# Substitutions in a minibinder against the ubiquinol-cytochrome c reductase iron-sulfur subunit

The starting design was a 67-residue minibinder modelled against the ubiquinol-cytochrome c reductase iron-sulfur subunit from Betaproteobacteria.

Target sequence: MAAVRVKRRGLLLGASAGAAATAIGLTNWWQTGQADGVPRGSPVAVDLQDLPTGKLLTLNWQDKPVWVLRRSPTELAALAGHEALLTDADSQHSVQPPACRNRHRSLKPDIFVAVGLCTHLGCTPQLRGADGFTCPCHASHYDLAGRVFRVGPAPANLVIPAYHFASDNRLMIGTSA

Starting design: QEYEFEGIRYGSLVFFMVRRPGKKEPIYMFSMEDILTPEELEIEDDEELVERAADNFVERYPEKLQQ

Computed backbone of the complex, before any changes:
Amino acid sequence: MAAVRVKRRGLLLGASAGAAATAIGLTNWWQTGQADGVPRGSPVAVDLQDLPTGKLLTLNWQDKPVWVLRRSPTELAALAGHEALLTDADSQHSVQPPACRNRHRSLKPDIFVAVGLCTHLGCTPQLRGADGFTCPCHASHYDLAGRVFRVGPAPANLVIPAYHFASDNRLMIGTSA
Amino acid sequence: QEYEFEGIRYGSLVFFMVRRPGKKEPIYMFSMEDILTPEELEIEDDEELVERAADNFVERYPEKLQQ
Repeated sequence: MAAVRVKRRGLLLGASAGAAATAIGLTNWWQTGQADGVPRGSPVAVDLQDLPTGKLLTLNWQDKPVWVLRRSPTELAALAGHEALLTDADSQHSVQPPACRNRHRSLKPDIFVAVGLCTHLGCTPQLRGADGFTCPCHASHYDLAGRVFRVGPAPANLVIPAYHFASDNRLMIGTSA
Repeated sequence: QEYEFEGIRYGSLVFFMVRRPGKKEPIYMFSMEDILTPEELEIEDDEELVERAADNFVERYPEKLQQ
């Protein structure tokens, strides 16, 4: 991450630091059946054998887009270092299985699984290569672990559904095992 | 109150940040394309780019500057 810093003393008339505390309760529009909010349901199998790095697979599961993305080692290394720019860097207020509450937000580092819906109002974010995902509706941005930057109105990281690996190349979305 | 305005690159993206001196976390953060016009985005000098974004922020969002 490269930074250009220009420091300027600005006169801000009564600016308050507390104006951004909004929209935390919007996660119930995800319509989960569990107290933890993690989406579960009838499993769908995904074959990972021919999934190249950087290709975003989109599935229709439970009438929602679900993404599967293989991340390169370079992309995984880039998930560290920008935590101050993230709204929920430790995923404490976001929805994911407990085993995915880590820097990669995944069971295996290279395979990312997420509900492809912006946590603001449910628009579909667009993959921008190694830069992450950008929501076209209100410009929320997420890194390649689906962690939301402090830009735009989305209040939480992308939702991770329950999933497990039946084998190294067989992913089951919808159940933890 | 004192504020710092900063441009930060993340890959091909450029963010505009407003933060308090000495704090890592921004109070406000925007994509540059949301705070600058397409013509202003063509400014090549990084300091001039950030100064223009700061001017636009102060002008467009006076409510964010109030208590």

The binder's first strand ran alongside the target's basic N-terminal strand, where binder E2, E4 and E6 formed salt bridges with target R9, K7 and R5. From the binder's second helix, E51 and D55 paired with target R8. Binder Y10, L13, F15, M17 and M29 covered a neighbouring patch that included target L85, D131, H141, F149 and V151.

All structures and outcomes here were computed from predictions of the interface, and none was measured.

## Trial 1: L13I+R20H+E25W

L13I+R20H+E25W was evaluated against the starting design, and the predicted effect on binding was strongly unfavorable. Binder L13 had rested on target D131 and H141, and binder E25 on target R150, while binder R20 had no stable partner. The variant could not be placed reliably, which left the cause unresolved.

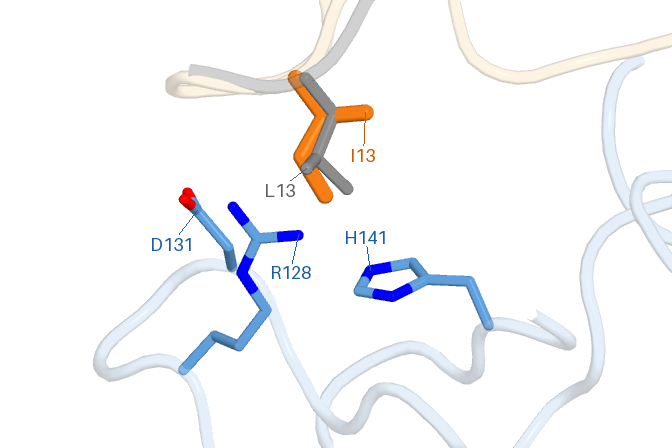
L13I is shown with the old side chain in gray, the new one in orange, and target R128, D131 and H141 in blue. Each close-up shows one of several predicted models, with close polar atoms joined by dashes; the text follows the consensus of the predictions, so the two can differ.

## Trial 2: F5L+M32S

The modelled grip of the F5L+M32S variant neither tightened nor loosened. Binder F5 had lain against target R8, whereas leucine only grazed target V6 and K7. Binder position 32 stayed out of contact. The pose shifted, and binder Y10 exchanged target M1 for A78 and D143, possibly offsetting the lost packing. The starting design remained the current lead.

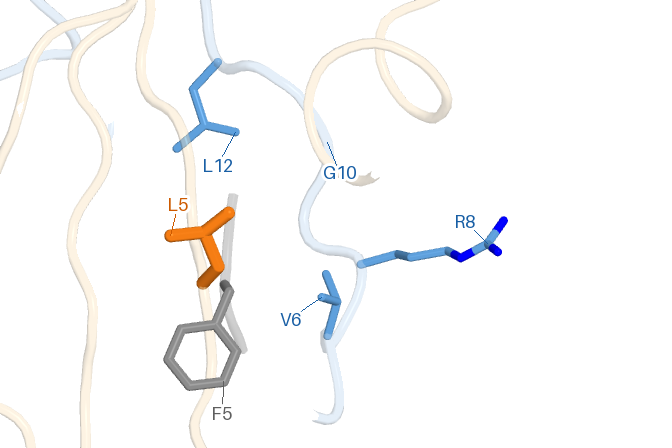
F5L is shown with target V6, R8, G10 and L12.

## Trial 3: Y3W+R9W+Y28L

Were the binder to take on Y3W+R9W+Y28L, the predicted result would be a loss of binding. Binder W3 gained a backbone hydrogen bond to target R8, and binder W9 added packing on target A2 and V4. Binder position 28 made no lasting contact. Elsewhere, binder E2 lost its salt bridge, and binder Y10 and M17 left target M1 and L85, which may have outweighed the gains.

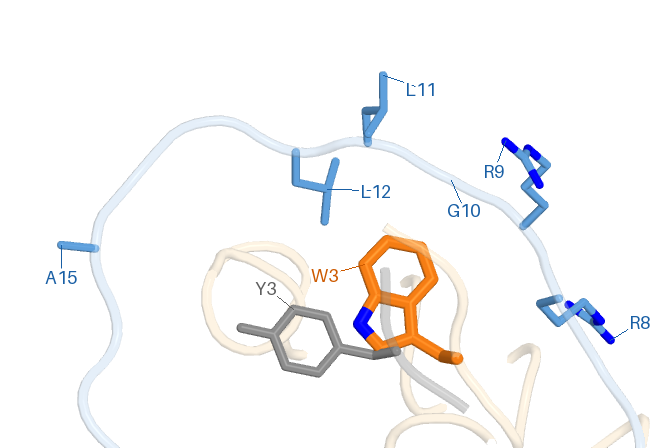
Y3W is shown with target R8 through L12 and A15.

## Trial 4: E2N+F5I

What E2N+F5I did to predicted binding, relative to the current lead, was reduce it sharply. Asparagine removed the charge that had paired with target R9, and a branched isoleucine replaced the ring lying on target R8. Either could have unsettled the strand pairing, but no dependable pose emerged to show how.

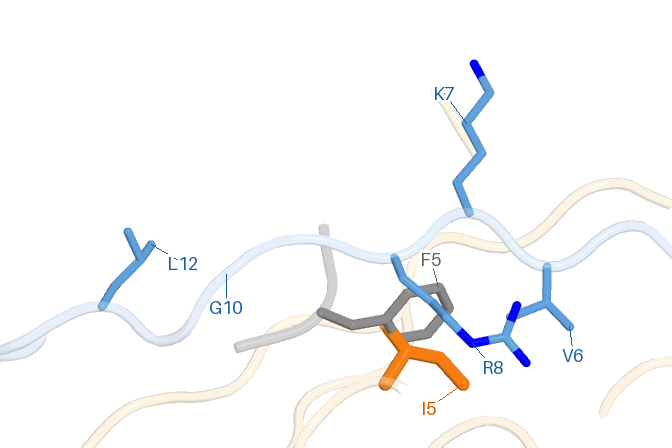
F5I is shown with target V6, K7, R8, G10 and L12.

## Trial 5: M17I+R52I

In predicted binding, the M17I+R52I variant was improved, and it became the current lead. Binder M17 had packed against target L85, which I17 only brushed, and binder position 52 had no steady partner before or after. The contacts did not explain the gain. Isoleucine suits β-strands and might have steadied the binder's second strand, but neither substitution was tried alone.

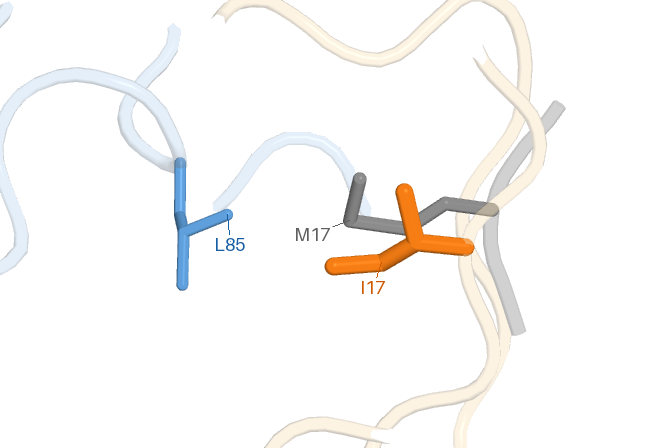
M17I is shown with target L85.

## Trial 6: E33P+E47P+V50K

Judged against the current lead, the computed hold of E33P+E47P+V50K was far looser. Binder E47 and V50 had both leaned on target V6, while binder E33 lay in a loop without stable contact. The variant's placement was uncertain. Proline could have distorted the second helix, and lysine put a charge where nonpolar side chains had met.

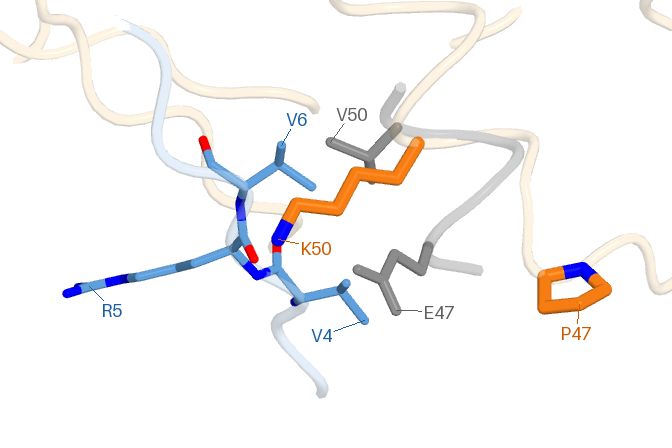
V50K and E47P are shown with target V4, R5 and V6, the variant overlaid on the earlier design's pose.

## Trial 7: G11F+L13F

When G11F+L13F was evaluated, the prediction for binding was unfavorable. Binder G11 had scarcely reached target D131, whereas F11 covered target A78, A130 and D131. Binder F13 kept leucine's partners, target D131 and H141, and added target R128 and a backbone hydrogen bond to D131. Binder Y3 came off target G10, but the mostly richer contacts gave no clear reason for the decline.

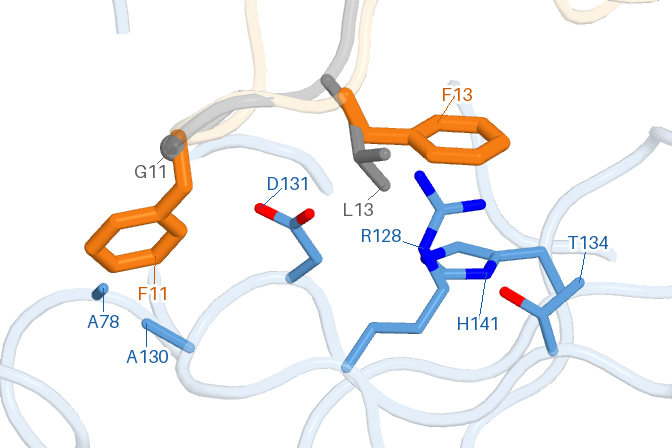
L13F and G11F are shown with target A78, R128, A130, D131, T134 and H141.

## Trial 8: F5Q+Q66N

The predicted grip of F5Q+Q66N was about that of the current lead, which stayed in place. Binder Q5 gave up phenylalanine's packing on target R8 and its backbone hydrogen bond to target V6. Binder position 66 moved from skimming target L12 to skimming target L13. A salt bridge gained between binder E4 and target K7 may have compensated.

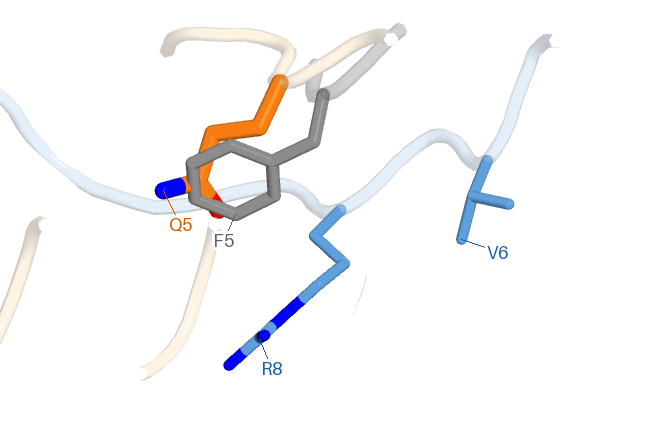
F5Q is shown with target V6 and R8.

## Trial 9: L13M+M29A+Q66M

Taking on L13M+M29A+Q66M was predicted to cause a large loss of binding. Binder M29 had reached target L85, F149 and R150, and binder L13 had covered target D131 and H141, while binder Q66 was peripheral. Shortening methionine to alanine plausibly left a gap, but without a trustworthy pose no single substitution could be blamed.

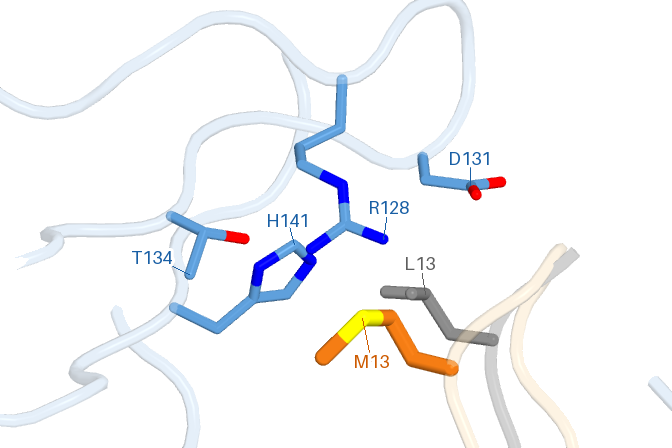
L13M is shown with target R128, D131, T134 and H141.

## Trial 10: L13F+K24E+P26K

What L13F+K24E+P26K did to modelled binding was improve it, and all three substitutions entered the current lead. Binder F13 stayed on target D131 and H141. Binder position 24 remained marginal, and binder K26 lost proline's packing on target L85 and R150.

The pose also moved, sliding the strand pairing by two residues. The backbone of binder G7 switched from target V4 to V6, and that of binder F5 from target V6 to R8. This new register may have supplied the gain, although which substitution prompted it was unclear.

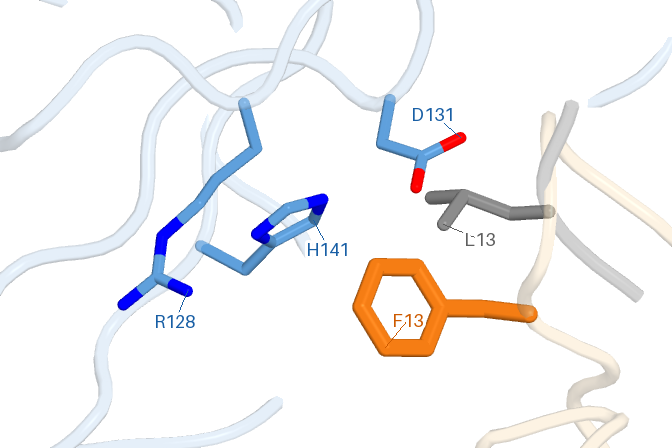
L13F is shown with target R128, D131 and H141.

## Trial 11: Y3K+E47Q

Binding-wise, Y3K+E47Q was predicted to be essentially unchanged, and it was not kept. Binder Y3 had stretched across target R9 through L12, with a backbone hydrogen bond to target G10, and lysine held none of these contacts. Binder Q47 sat on target V4 as glutamate had. Binder E51 also lost its salt bridge to target R8, so the contacts did not account for the neutral result.

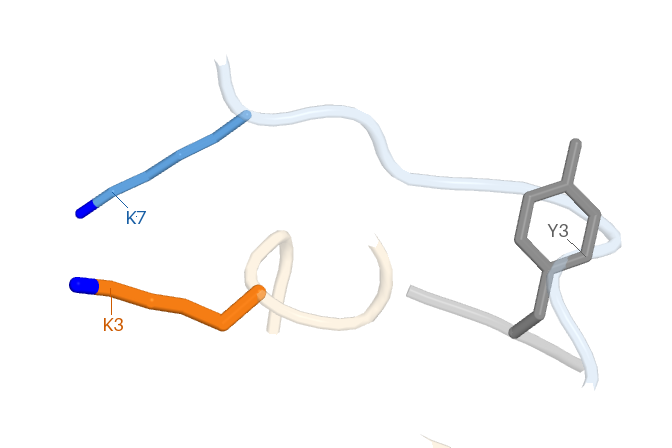
Y3K is shown with target K7, the old binder overlaid on the new pose.

## Trial 12: E6Y+G7W

Compared with the current lead, E6Y+G7W had a looser predicted hold. Binder E6 had formed a salt bridge with target R5 and lain along target K7, whereas tyrosine hardly met R5. Binder W7 reached target R8 but lacked glycine's backbone hydrogen bond to target V6, and binder R9 lost its own to target V4. Losing both a charge pair and strand pairing probably cost more than the ring added.

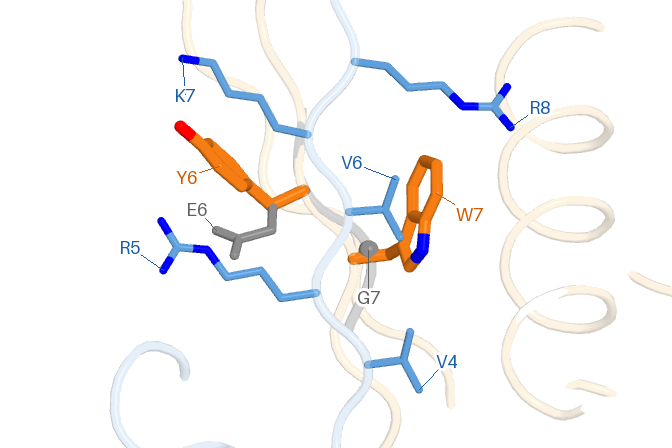
G7W and E6Y are shown with target V4 through R8.

## Trial 13: E47K+L65F

E47K+L65F was evaluated for its effect on binding, and the computed call was neutral, leaving the current lead unchanged. Binder K47 still rested on target V4, suggesting that this contact depended little on charge. Binder L65 had only a glancing contact with target L12, so phenylalanine probably gave up little by finding no stable partner.

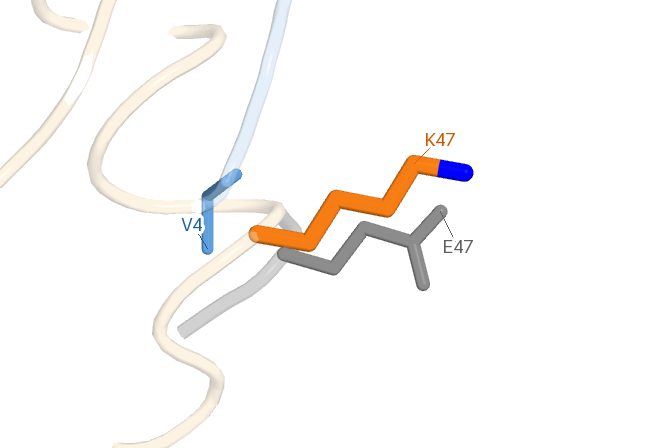
E47K is shown with target V4.

## Trial 14: F5L+G11F

The modelled grip tightened with F5L+G11F, and this variant became the current lead. Binder L5 preserved both the packing and the backbone hydrogen bond with target R8. Binder F11 spread over target A78, A130 and D131, a surface glycine had left mostly bare, and binder F13 gained target R128.

Both substitutions had appeared earlier in variants that brought no gain. The shifted register or the different accompanying substitutions may have made the difference.

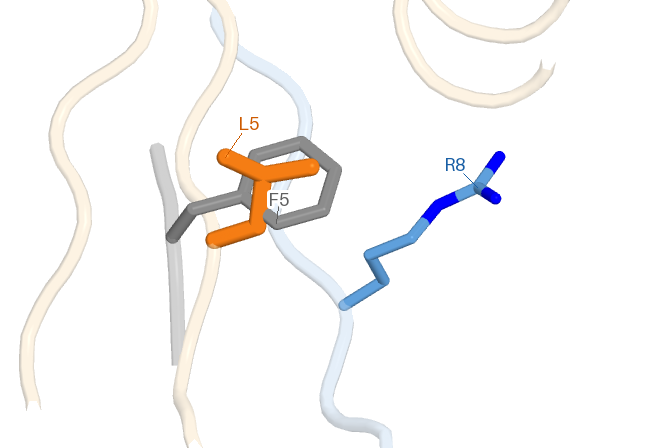
F5L is shown with target R8.

## Trial 15: F15Y+M29L

Were the binder to adopt F15Y+M29L, a large loss of binding would be expected. Binder Y15 kept phenylalanine's contacts with target L85, F149 and V151 and added a hydrogen bond to target H141. Binder L29 retained target V151 but lost methionine's contact with H141, and binder F13 left target R128. Burying a hydroxyl in a largely nonpolar patch may have been costly, as may leucine's shorter reach.

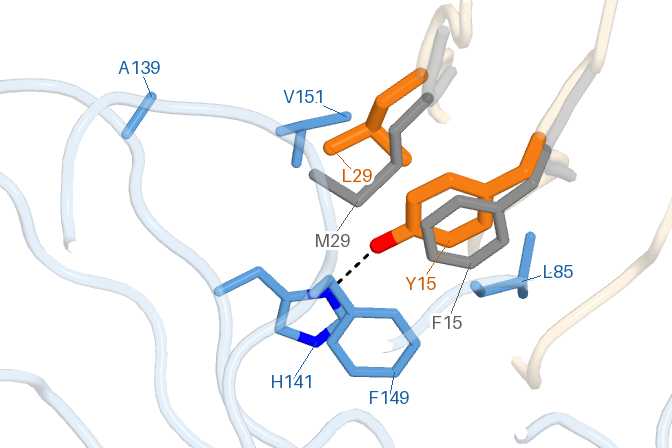
F15Y and M29L are shown with target L85, A139, H141, F149 and V151.

## Trial 16: R9H+E25K+D46I

R9H+E25K+D46I did essentially nothing to predicted binding and was not carried forward. Binder H9 kept the backbone hydrogen bond to target V4, and binder I46 packed there as aspartate had. Binder K25 replaced a salt bridge to target R150 with a like-charge approach. Its new hydrogen bond to the backbone of target A84, and binder E24 taking over the bridge, may have cancelled the penalty.

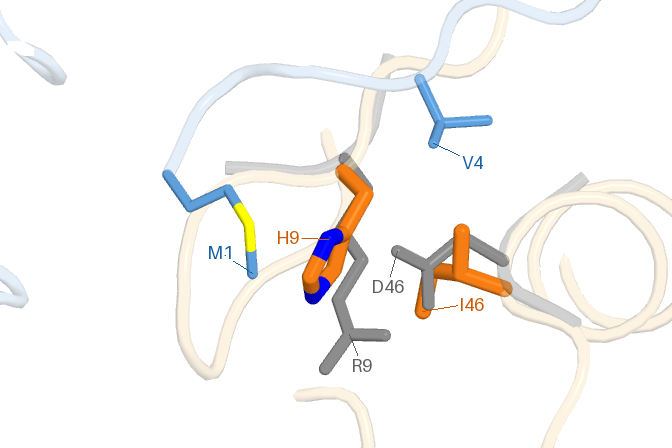
R9H and D46I are shown with target M1 and V4.

## The final design: F5L+G11F+L13F+M17I+K24E+P26K+R52I

The best design overall came from trial 14 and included the substitutions of trials 5 and 10. It was predicted to bind far better than the start, with a confidently modelled interface.

Final design: QEYELEGIRYFSFVFFIVRRPGKEEKIYMFSMEDILTPEELEIEDDEELVEIAADNFVERYPEKLQQ

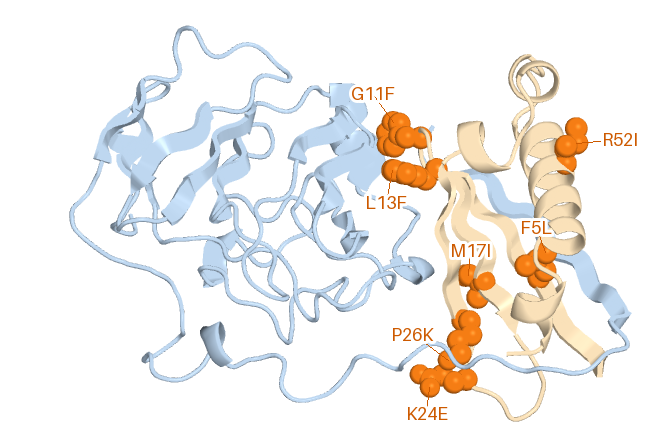
The final complex is shown with the target in pale blue, the binder in pale orange, and side chains that differ from the start as orange spheres.

## What this target wants from a binder

The predictions favored a strand paired along the target's N-terminus, with the backbones of binder positions 1, 3, 5, 7 and 9 bonded to target L12, G10, R8, V6 and V4. Acidic side chains complemented the basic surface, with binder E6 facing target R5, binder E51 and D55 facing target R8, and binder E25 facing target R150. Binder positions 3, 9, 46 and 47 tolerated quite different side chains in some combinations.

On the neighbouring patch, the predictions favored aromatic rings at binder positions 10, 11, 13 and 15, supported by nonpolar I17, I27 and M29 and by a hydrogen bond from binder S12 to target D131. The rings at 11 and 13 appeared to depend on context, since they fared worse as a pair before the register moved.

The predictions disfavored variants that shortened binder M29, added a hydroxyl at binder position 15, put bulky rings at binder positions 6 and 7, or combined proline and lysine in the helix over target V6. Variants carrying E2N+F5I, L13I+R20H+E25W or Y3W+R9W+Y28L were also disfavored. Each warning came from a combination of substitutions, and added contacts alone were a poor guide to predicted binding.